# Reshaping a minibinder for a clostridial ferric uptake regulator

We begin with a minibinder of 78 residues, rich in arginine and built around two helices, whose place on the target cannot be modelled with any certainty. That target is the ferric uptake regulation protein from Clostridia.

Here is the target sequence: MDTNNILKLKELKVTKARKEILEIFLEKKDTSLNAEEIFSICRRSGENINLSTVYRTLDIFLEKEILDKFILENGVSVYKIHKKTHKHILECDICHKEVEVPCPLKQIEEIVREKTGFTLTEHSLKMKGVCDNCKK

And here is the starting design: NQEEYLFALQVVRSAERLVFRQYQRKLRQSSSSLYRRYYQSVLRYLRQSMRKYRRKIRVQRRKVRRLRRRLGLPPLNQ

Predicted complex (target, then binder):
């Protein structure tokens, strides 16, 4: 159900392999999985998907921003459902109004993804100051 | 792999340096006390993060050098 809609929204042809792999990530959201783990889950469910198909599918899902790719300290690549970056909040110390500011790390994340294919870890920042209205 | 991780860490450091310089410029050009505090907080965060990645790169470089020696491969390019 959700897999078909996600694939269609991302302009991907609905195939059995794409549905199967995407369903694994949707069932295990917030869990990072490597390609071998995806392959093992597919084989245990009786699917005749080879490892090369798993890798090609993961690459397509990265390109379409369905998944994010991370590299662990031991050099192993893992994949996880794509999450939107958190926005940062700037709060006035006097009037307590909050202003949403662009994430300063978005450019860093874009550069890192472009050059390495990996996603920087998510974080958010809340900061305080005095807005121009209160300064006057 | 271990060399791929090292490369990723180095790209993070380079990207952080670029954004750090951009925010230094933003701070110099801003007259808003709210945005100046924001820029200062970003620069402080990036400075801490750049120190963290410098340490991670140092550690990872040692790991890669050790592995290359064990495998009889040439040393890392200095």
């Amino acid at each position: 159900m959700d897999t078909n809609n996600i694939l269609k929204l991302k302009e991907l042809k609905v195939t059995k392999a794409r549905k199967e792999i995407l369903e694994i990530f949707l069932e295990k959201k917030d869990t990072s999985l490597n390609a071998e783990e995806i392959f093992s889950i597919c084989r245990r469910s009786g699917e005749n998907i080879n490892l090369s198909t798993v890798y090609r599918t993961l690459d397509i899902f990265l390109e379409k921003e369905i998944l994010d790719k991370f590299i662990l300290e031991n050099g192993v690549s893992v994949y996880k459902i794509h999450k939107k970056t958190h926005k940062h909040i700037l709060e006035c110390d006097i009037c307590h109004k909050e202003v949403e500011v662009p994430c300063p790390l978005k450019q860093i994340e874009e550069i890192v993804r472009e050059k390495t294919g990996f996603t920087l870890t998510e974080h958010s920042l809340k900061m305080k100051g005095v807005c121009d209205n209160c300064k006057k | 792999n271990q060399e791929e991780y090292l490369f990723a860490l180095q790209v993070v450091r380079s990207a952080e340096r670029l954004v750090f310089r951009q925010y230094q410029r933003k701070l110099r050009q801003s007259s808003s006390s709210l945005y100046r505090r924001y820029y200062q907080s970003v620069l402080r965060y990036l400075r801490q993060s750049m120190r963290k990645y410098r340490r991670k790169i140092r550690v990872q470089r040692r790991k890669v050098r050790r592995l290359r020696r064990r495998l009889g491969l040439p040393p890392l390019n200095q």

Every structure and binding outcome we discuss is a prediction, with no measured affinity behind it. Each candidate makes one or two replacements in the running best, the best binder so far, and is compared with it.

## S33W and L34I

Our first candidate puts S33W and L34I into the binder's second helix, and predicted affinity stays about level. A small polar serine becomes a bulky tryptophan, while leucine gives way to its isomer. Neither version settles into a reliable position, so we have no contacts to interpret. We keep the starting design.

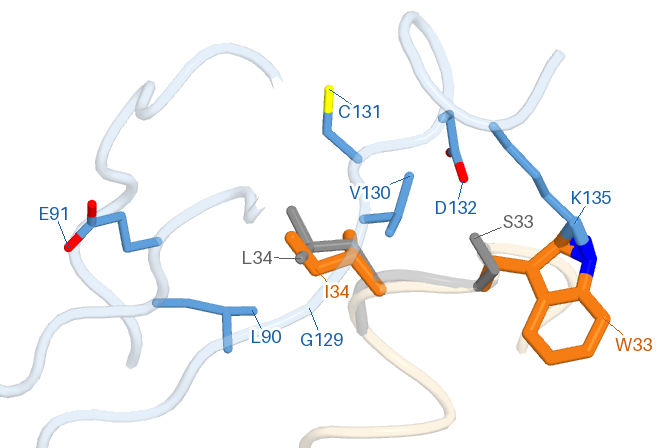
S33W and L34I are shown with target residues L90, E91, G129 to D132 and K135, with old side chains in gray, new ones in orange and the target's residues in blue. The close-ups each come from a single predicted structure, whose polar contacts are dashed; the text counts only contacts that most of the models share.

## Y5K and L34M

Next we pair Y5K in the first helix with L34M in the second, and the modelled interaction gets weaker. An aromatic ring is exchanged for a flexible, positively charged chain, while position 34 stays hydrophobic. With the binder's placement still uncertain, we cannot say which replacement matters, and we keep neither.

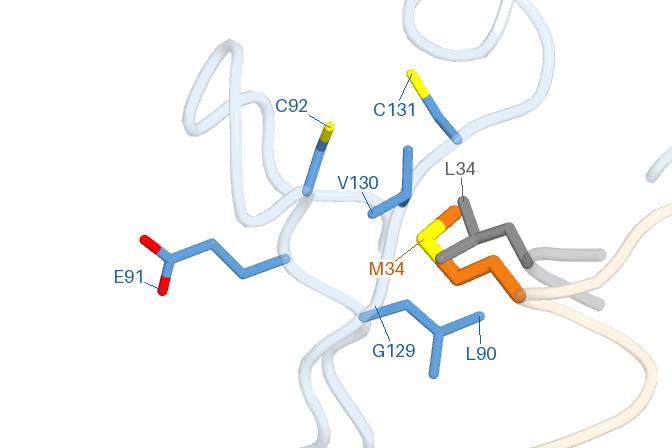
L34M appears with target residues L90 to C92 and G129 to C131.

## Y5Q and L34Q

Glutamine at both positions, Y5Q and L34Q, is predicted to diminish binding. Side chains that can bury hydrophobic surface become polar amides, but again there is no dependable structure to explain the result. This candidate and the last both remove the binder's Y5, which suggests a role for the tyrosine without isolating it. The starting design remains the running best.

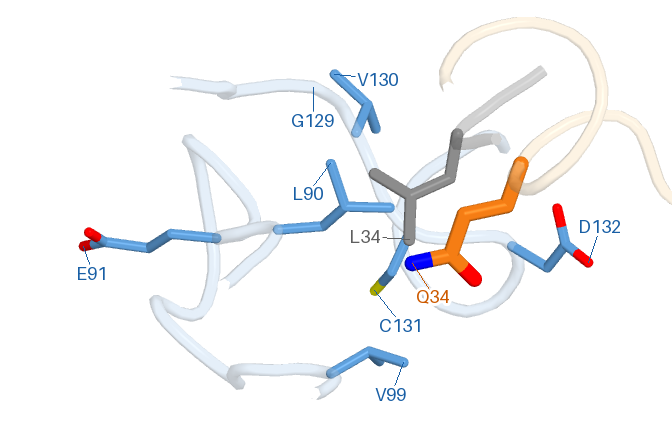
L34Q is drawn with target residues including L90, V99, V130 and D132.

## E16M and L34K

With E16M in the first helix and L34K in the second, predicted affinity increases. For the first time, the binder takes up a well-defined position. Its M16 rests against the target's I108, and its K34 just grazes the target's D132.

Methionine is a more natural neighbour for isoleucine than a charged glutamate is, and lysine may feel some attraction to the aspartate. Either could contribute, so they share the credit. We carry both forward in a new running best.

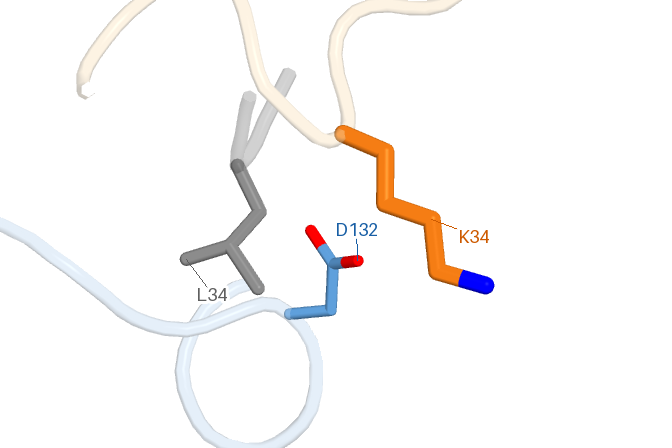
L34K is shown with the target's D132, with the old binder laid onto the new pose.

## S33D and K34N

Back in the second helix, S33D and K34N leave predicted binding essentially unchanged. The binder's S33 brushes the target's K135, whereas D33 finds no lasting partner. Position 34 gives up its faint contact with the target's D132 and, as asparagine, lies against K135. This may be an even trade among peripheral contacts. The running best stays as it is.

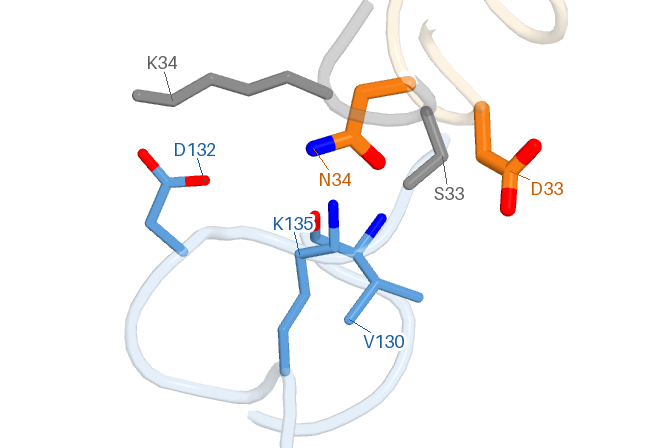
S33D and K34N appear with target residues V130, D132 and K135.

## V42F

The single replacement V42F, further along the second helix, is predicted to destabilize the complex severely. The valine sits against the target's P104 and M127; with phenylalanine, the binder can no longer be placed reliably. Both side chains are hydrophobic, and the larger one may be hard to accommodate in this particular design, but we have no new contacts to show why. We stay with valine.

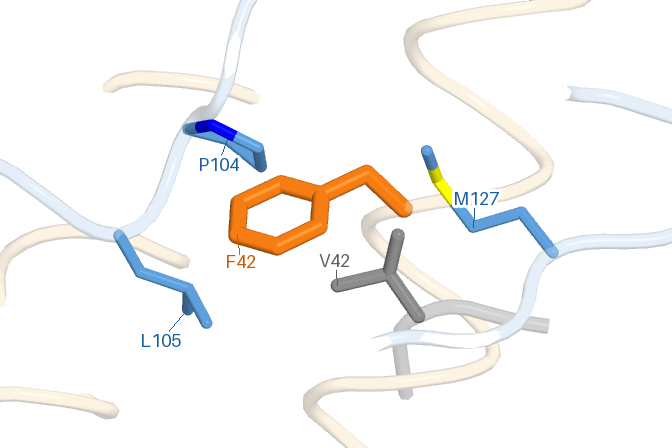
V42F is drawn with target residues P104, L105 and M127.

## Q22S and Y45F

When we combine Q22S in the first helix with Y45F in the second, predicted affinity decreases. In the running best, Q22 lightly meets the target's Q107, and Y45 leans on the target's L105 and L125. The candidate shortens one side chain, takes the hydroxyl off the other and loses its defined placement. We cannot divide the effect between them, and both are set aside.

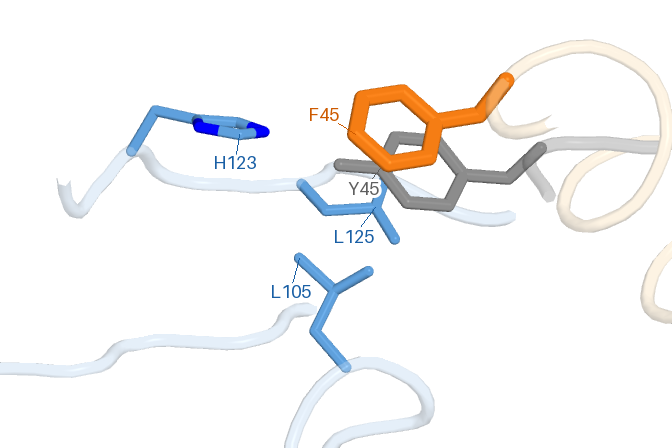
Y45F is shown with target residues L105, H123 and L125.

## F7H and V12T

Two replacements in the first helix, F7H and V12T, are predicted to boost binding. The binder's F7 lies against the target's T116, while H7 only skims K115 and T116. Threonine, similar in shape to valine, keeps position 12 against the target's V112 but lets go of L120. The binder's E4 also loses contact with the target's I71.

So both positions become more polar and the packing thins, which does not explain the gain. The pair joins the running best.

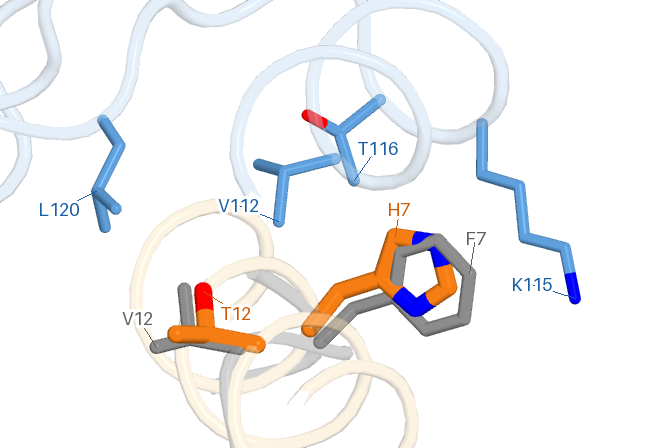
F7H and V12T appear with target residues V112, K115, T116 and L120.

## Y5I and A15Q

Staying in the first helix, we try Y5I with A15Q, and the modelled interaction gets much weaker. Beforehand, Y5 lies across the target's I71, L72 and E73, and A15 tucks against the target's I108 and I111. Afterwards, the binder has no clear position.

Isoleucine may fail to cover what a flat ring covers, and glutamine may be too long and polar for a spot that suits a methyl group. Either could be responsible, and we keep neither.

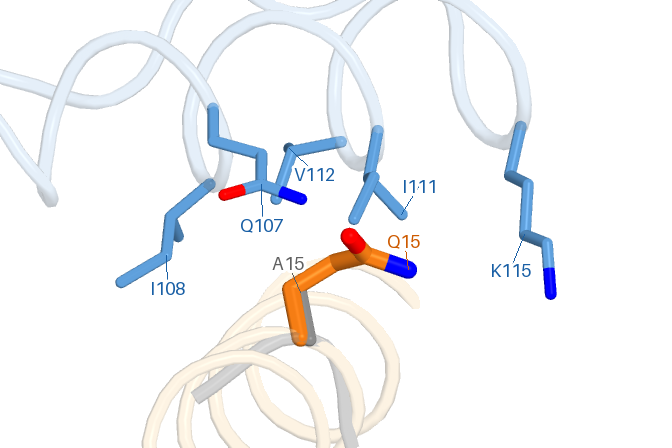
A15Q is shown with target residues including I108, I111 and V112, with the variant laid onto the earlier design's pose.

## H7Y

H7Y, in the first helix, makes no real difference to predicted affinity. Tyrosine settles against the target's T116, where histidine makes only glancing contact with K115 and T116. Fuller packing from this position apparently buys little, so the running best keeps H7.

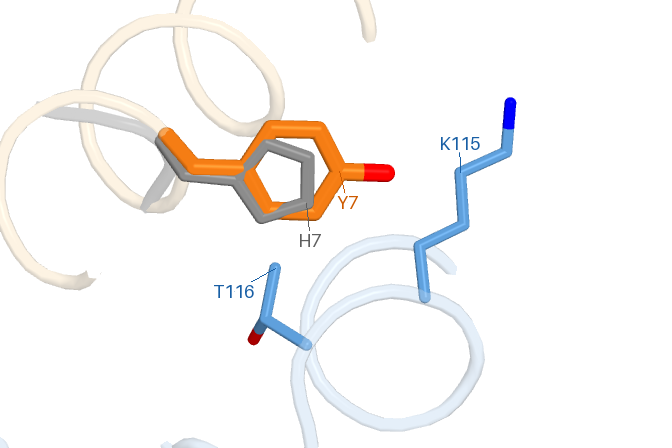
H7Y is drawn with target residues K115 and T116.

## N1P

In the loop at the binder's very beginning, N1P is predicted to destabilize the complex. The backbone of N1 forms a hydrogen bond with the backbone of the target's G75, and with proline the placement becomes uncertain. Why would a side chain matter to a backbone contact? Proline's ring closes onto its own backbone nitrogen and restricts the local geometry, which could disturb that bond. We retain asparagine.

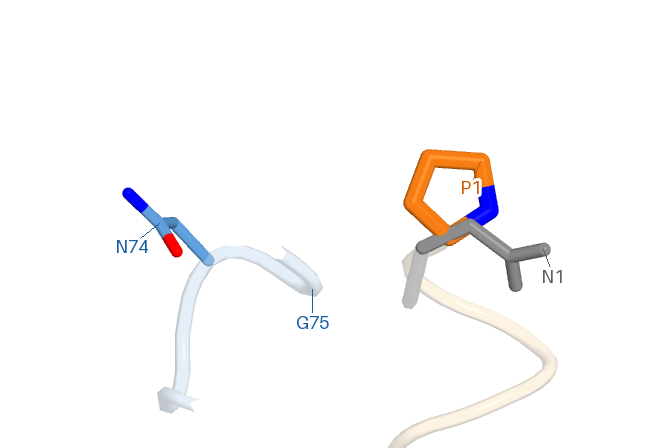
N1P appears with target residues N74 and G75.

## Y45F

Now we take Y45F alone, and the modelled interaction holds steady. Without its hydroxyl, this second-helix residue loses a hydrogen bond to the target's H123, but the ring stays on L105 and L125 and reaches M127. Elsewhere, the binder's V19 gains the target's P104, while its Y38, S41 and V42 all lose the target's M127.

The hydrogen bond therefore seems dispensable. That casts some suspicion on Q22S in the earlier pair, although the surrounding sequence has since changed. The running best keeps Y45.

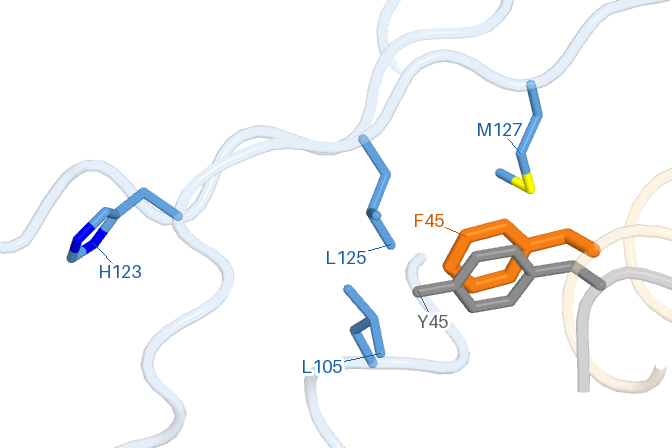
Y45F is drawn with target residues L105, H123, L125 and M127.

## A8W

With A8W in the first helix, predicted affinity increases. Alanine scarcely reaches the target's I71, T116 and F118. Tryptophan presses against all of them and extends to V112 and L120.

The likely explanation is that its broad ring system fills a mostly hydrophobic space that alanine leaves open. Because this replacement comes alone, we can give it the credit, and W8 enters the running best.

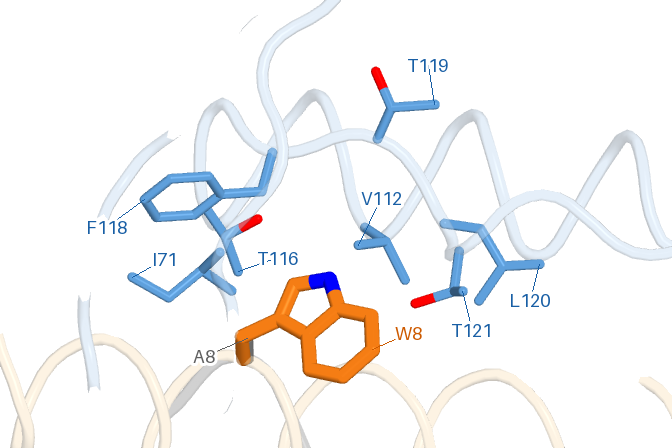
A8W is shown with target residues including I71, V112, T116, F118 and L120.

## Y5F and W8A

Combining Y5F with W8A, both in the first helix, is predicted to diminish binding sharply. F5 keeps the tyrosine's contacts with the target's I71, L72 and E73, but A8 falls back to a marginal touch on I71, T116 and F118. The binder's T12 picks up the target's L120, and its E4 loses the target's F118.

Given the previous candidate, losing tryptophan probably accounts for much of this, though the missing tyrosine hydroxyl may add to it. We keep Y5 and W8.

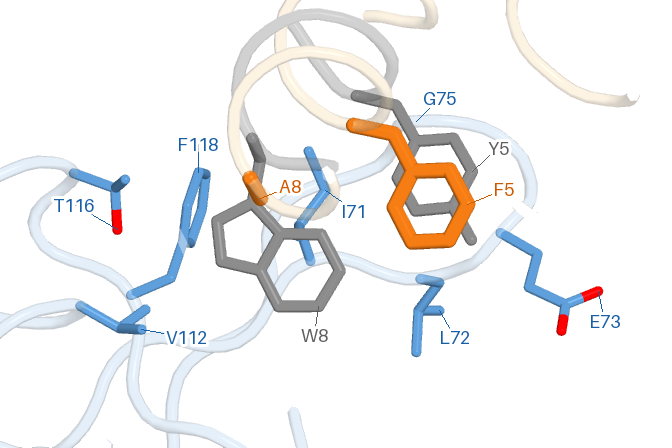
Y5F and W8A appear with target residues including I71, L72, E73, T116 and F118.

## V42F and R44A

In the second helix, V42F together with R44A is predicted to stabilize the complex. F42 keeps the valine's contacts with the target's P104 and M127 and adds L105 and L125, covering more of this hydrophobic patch. Position 44 has no persistent contact with the target as either arginine or alanine.

Recall that V42F alone brings a large predicted loss in an earlier design. Here it has R44A nearby, plus H7, W8 and T12 in the other helix. Removing the arginine might help the helix settle, or a better anchored first helix might let the ring fit; we cannot tell which. Both replacements go into the running best.

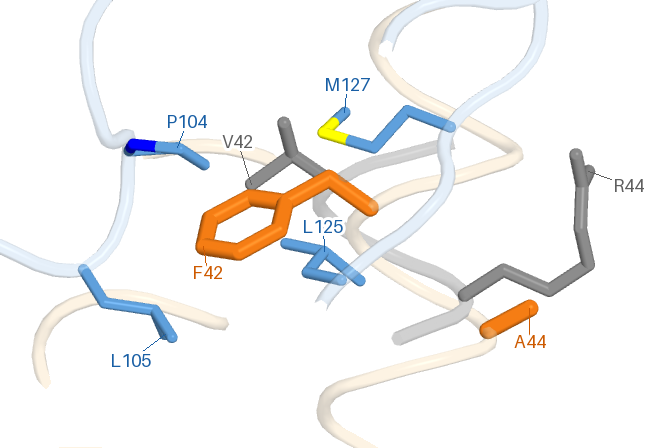
V42F and R44A are drawn with target residues P104, L105, L125 and M127.

## Y5Q

With Y5Q alone in the first helix, predicted affinity decreases steeply. The tyrosine spans the target's I71, L72 and E73, whereas the glutamine version has no trustworthy placement. An amide can form hydrogen bonds, but it presumably cannot stand in for the ring's flat surface. That fits the earlier candidates with lysine, glutamine or isoleucine here. Y5 stays.

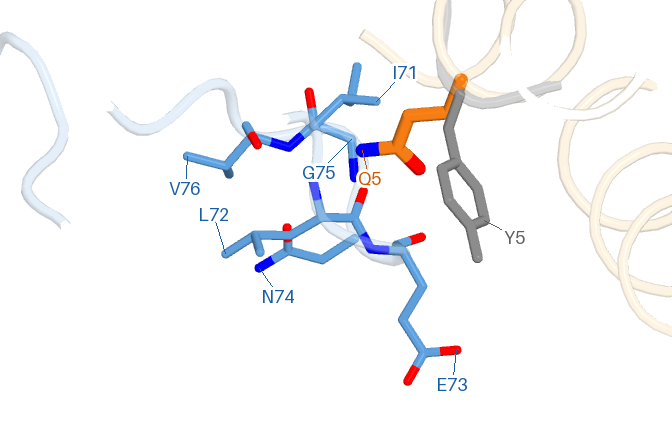
Y5Q is shown with target residues I71 to V76, with the variant laid onto the earlier design's pose.

## F7H, A8W, V12T, E16M, L34K, V42F and R44A together

Our overall best is the candidate that adds V42F and R44A to the retained E16M, L34K, F7H, V12T and A8W. Its modelled interaction is far stronger than that of the starting design, and its interface is predicted with confidence.

Here is its sequence: NQEEYLHWLQVTRSAMRLVFRQYQRKLRQSSSSKYRRYYQSFLAYLRQSMRKYRRKIRVQRRKVRRLRRRLGLPPLNQ

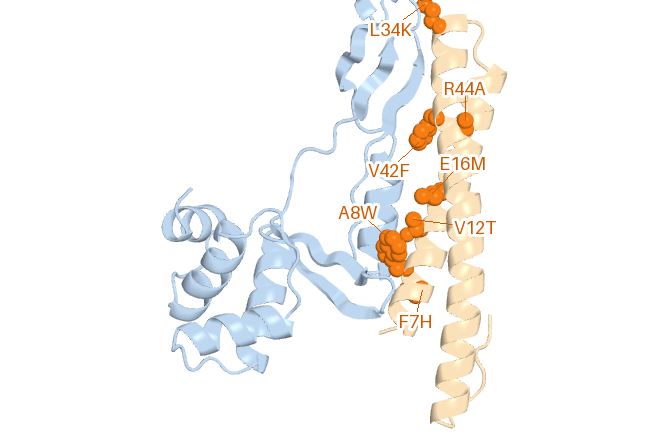
The whole final complex shows the target in pale blue and the binder in pale orange, with side chains that differ from the start as orange spheres.

## What this target wants from a binder

The predictions favor hydrophobic packing from both helices. On the first, the clearest preferences are tyrosine at position 5, across the target's I71 to E73, and tryptophan at position 8, among the target's I71, V112, T116, F118, L120 and T121. The binder's V11, T12, A15, M16 and V19 then offer small or moderately sized, mostly nonpolar side chains to the target helix running from Q107 to T116.

On the second helix, the predictions favor aromatic rings against the target's P104, L105, L125 and M127. Tyrosine and phenylalanine do about equally well at position 45, while phenylalanine at 42 is favored only in the later sequence that includes A44. The binder's Y38 and S41 also rest on the target's M127, and its K34 now lies against the target's V130.

Polar contacts frame this core in the model. At one end, the binder's N1 and Q2 form hydrogen bonds to the target backbone at G75 and N74. At the other, its S41 bonds to the backbone of the target's K128, and its R37 forms a salt bridge with the target's D93, despite the like charge of K128 nearby.

The predictions argue against giving up the ring at position 5, shrinking position 8 to alanine or starting the chain with proline. Less certainly, they disfavor a long polar side chain at 15. Positions 7, 33 and 34 look more forgiving, while extra bulk at 42 needs to be judged together with the rest of the binder.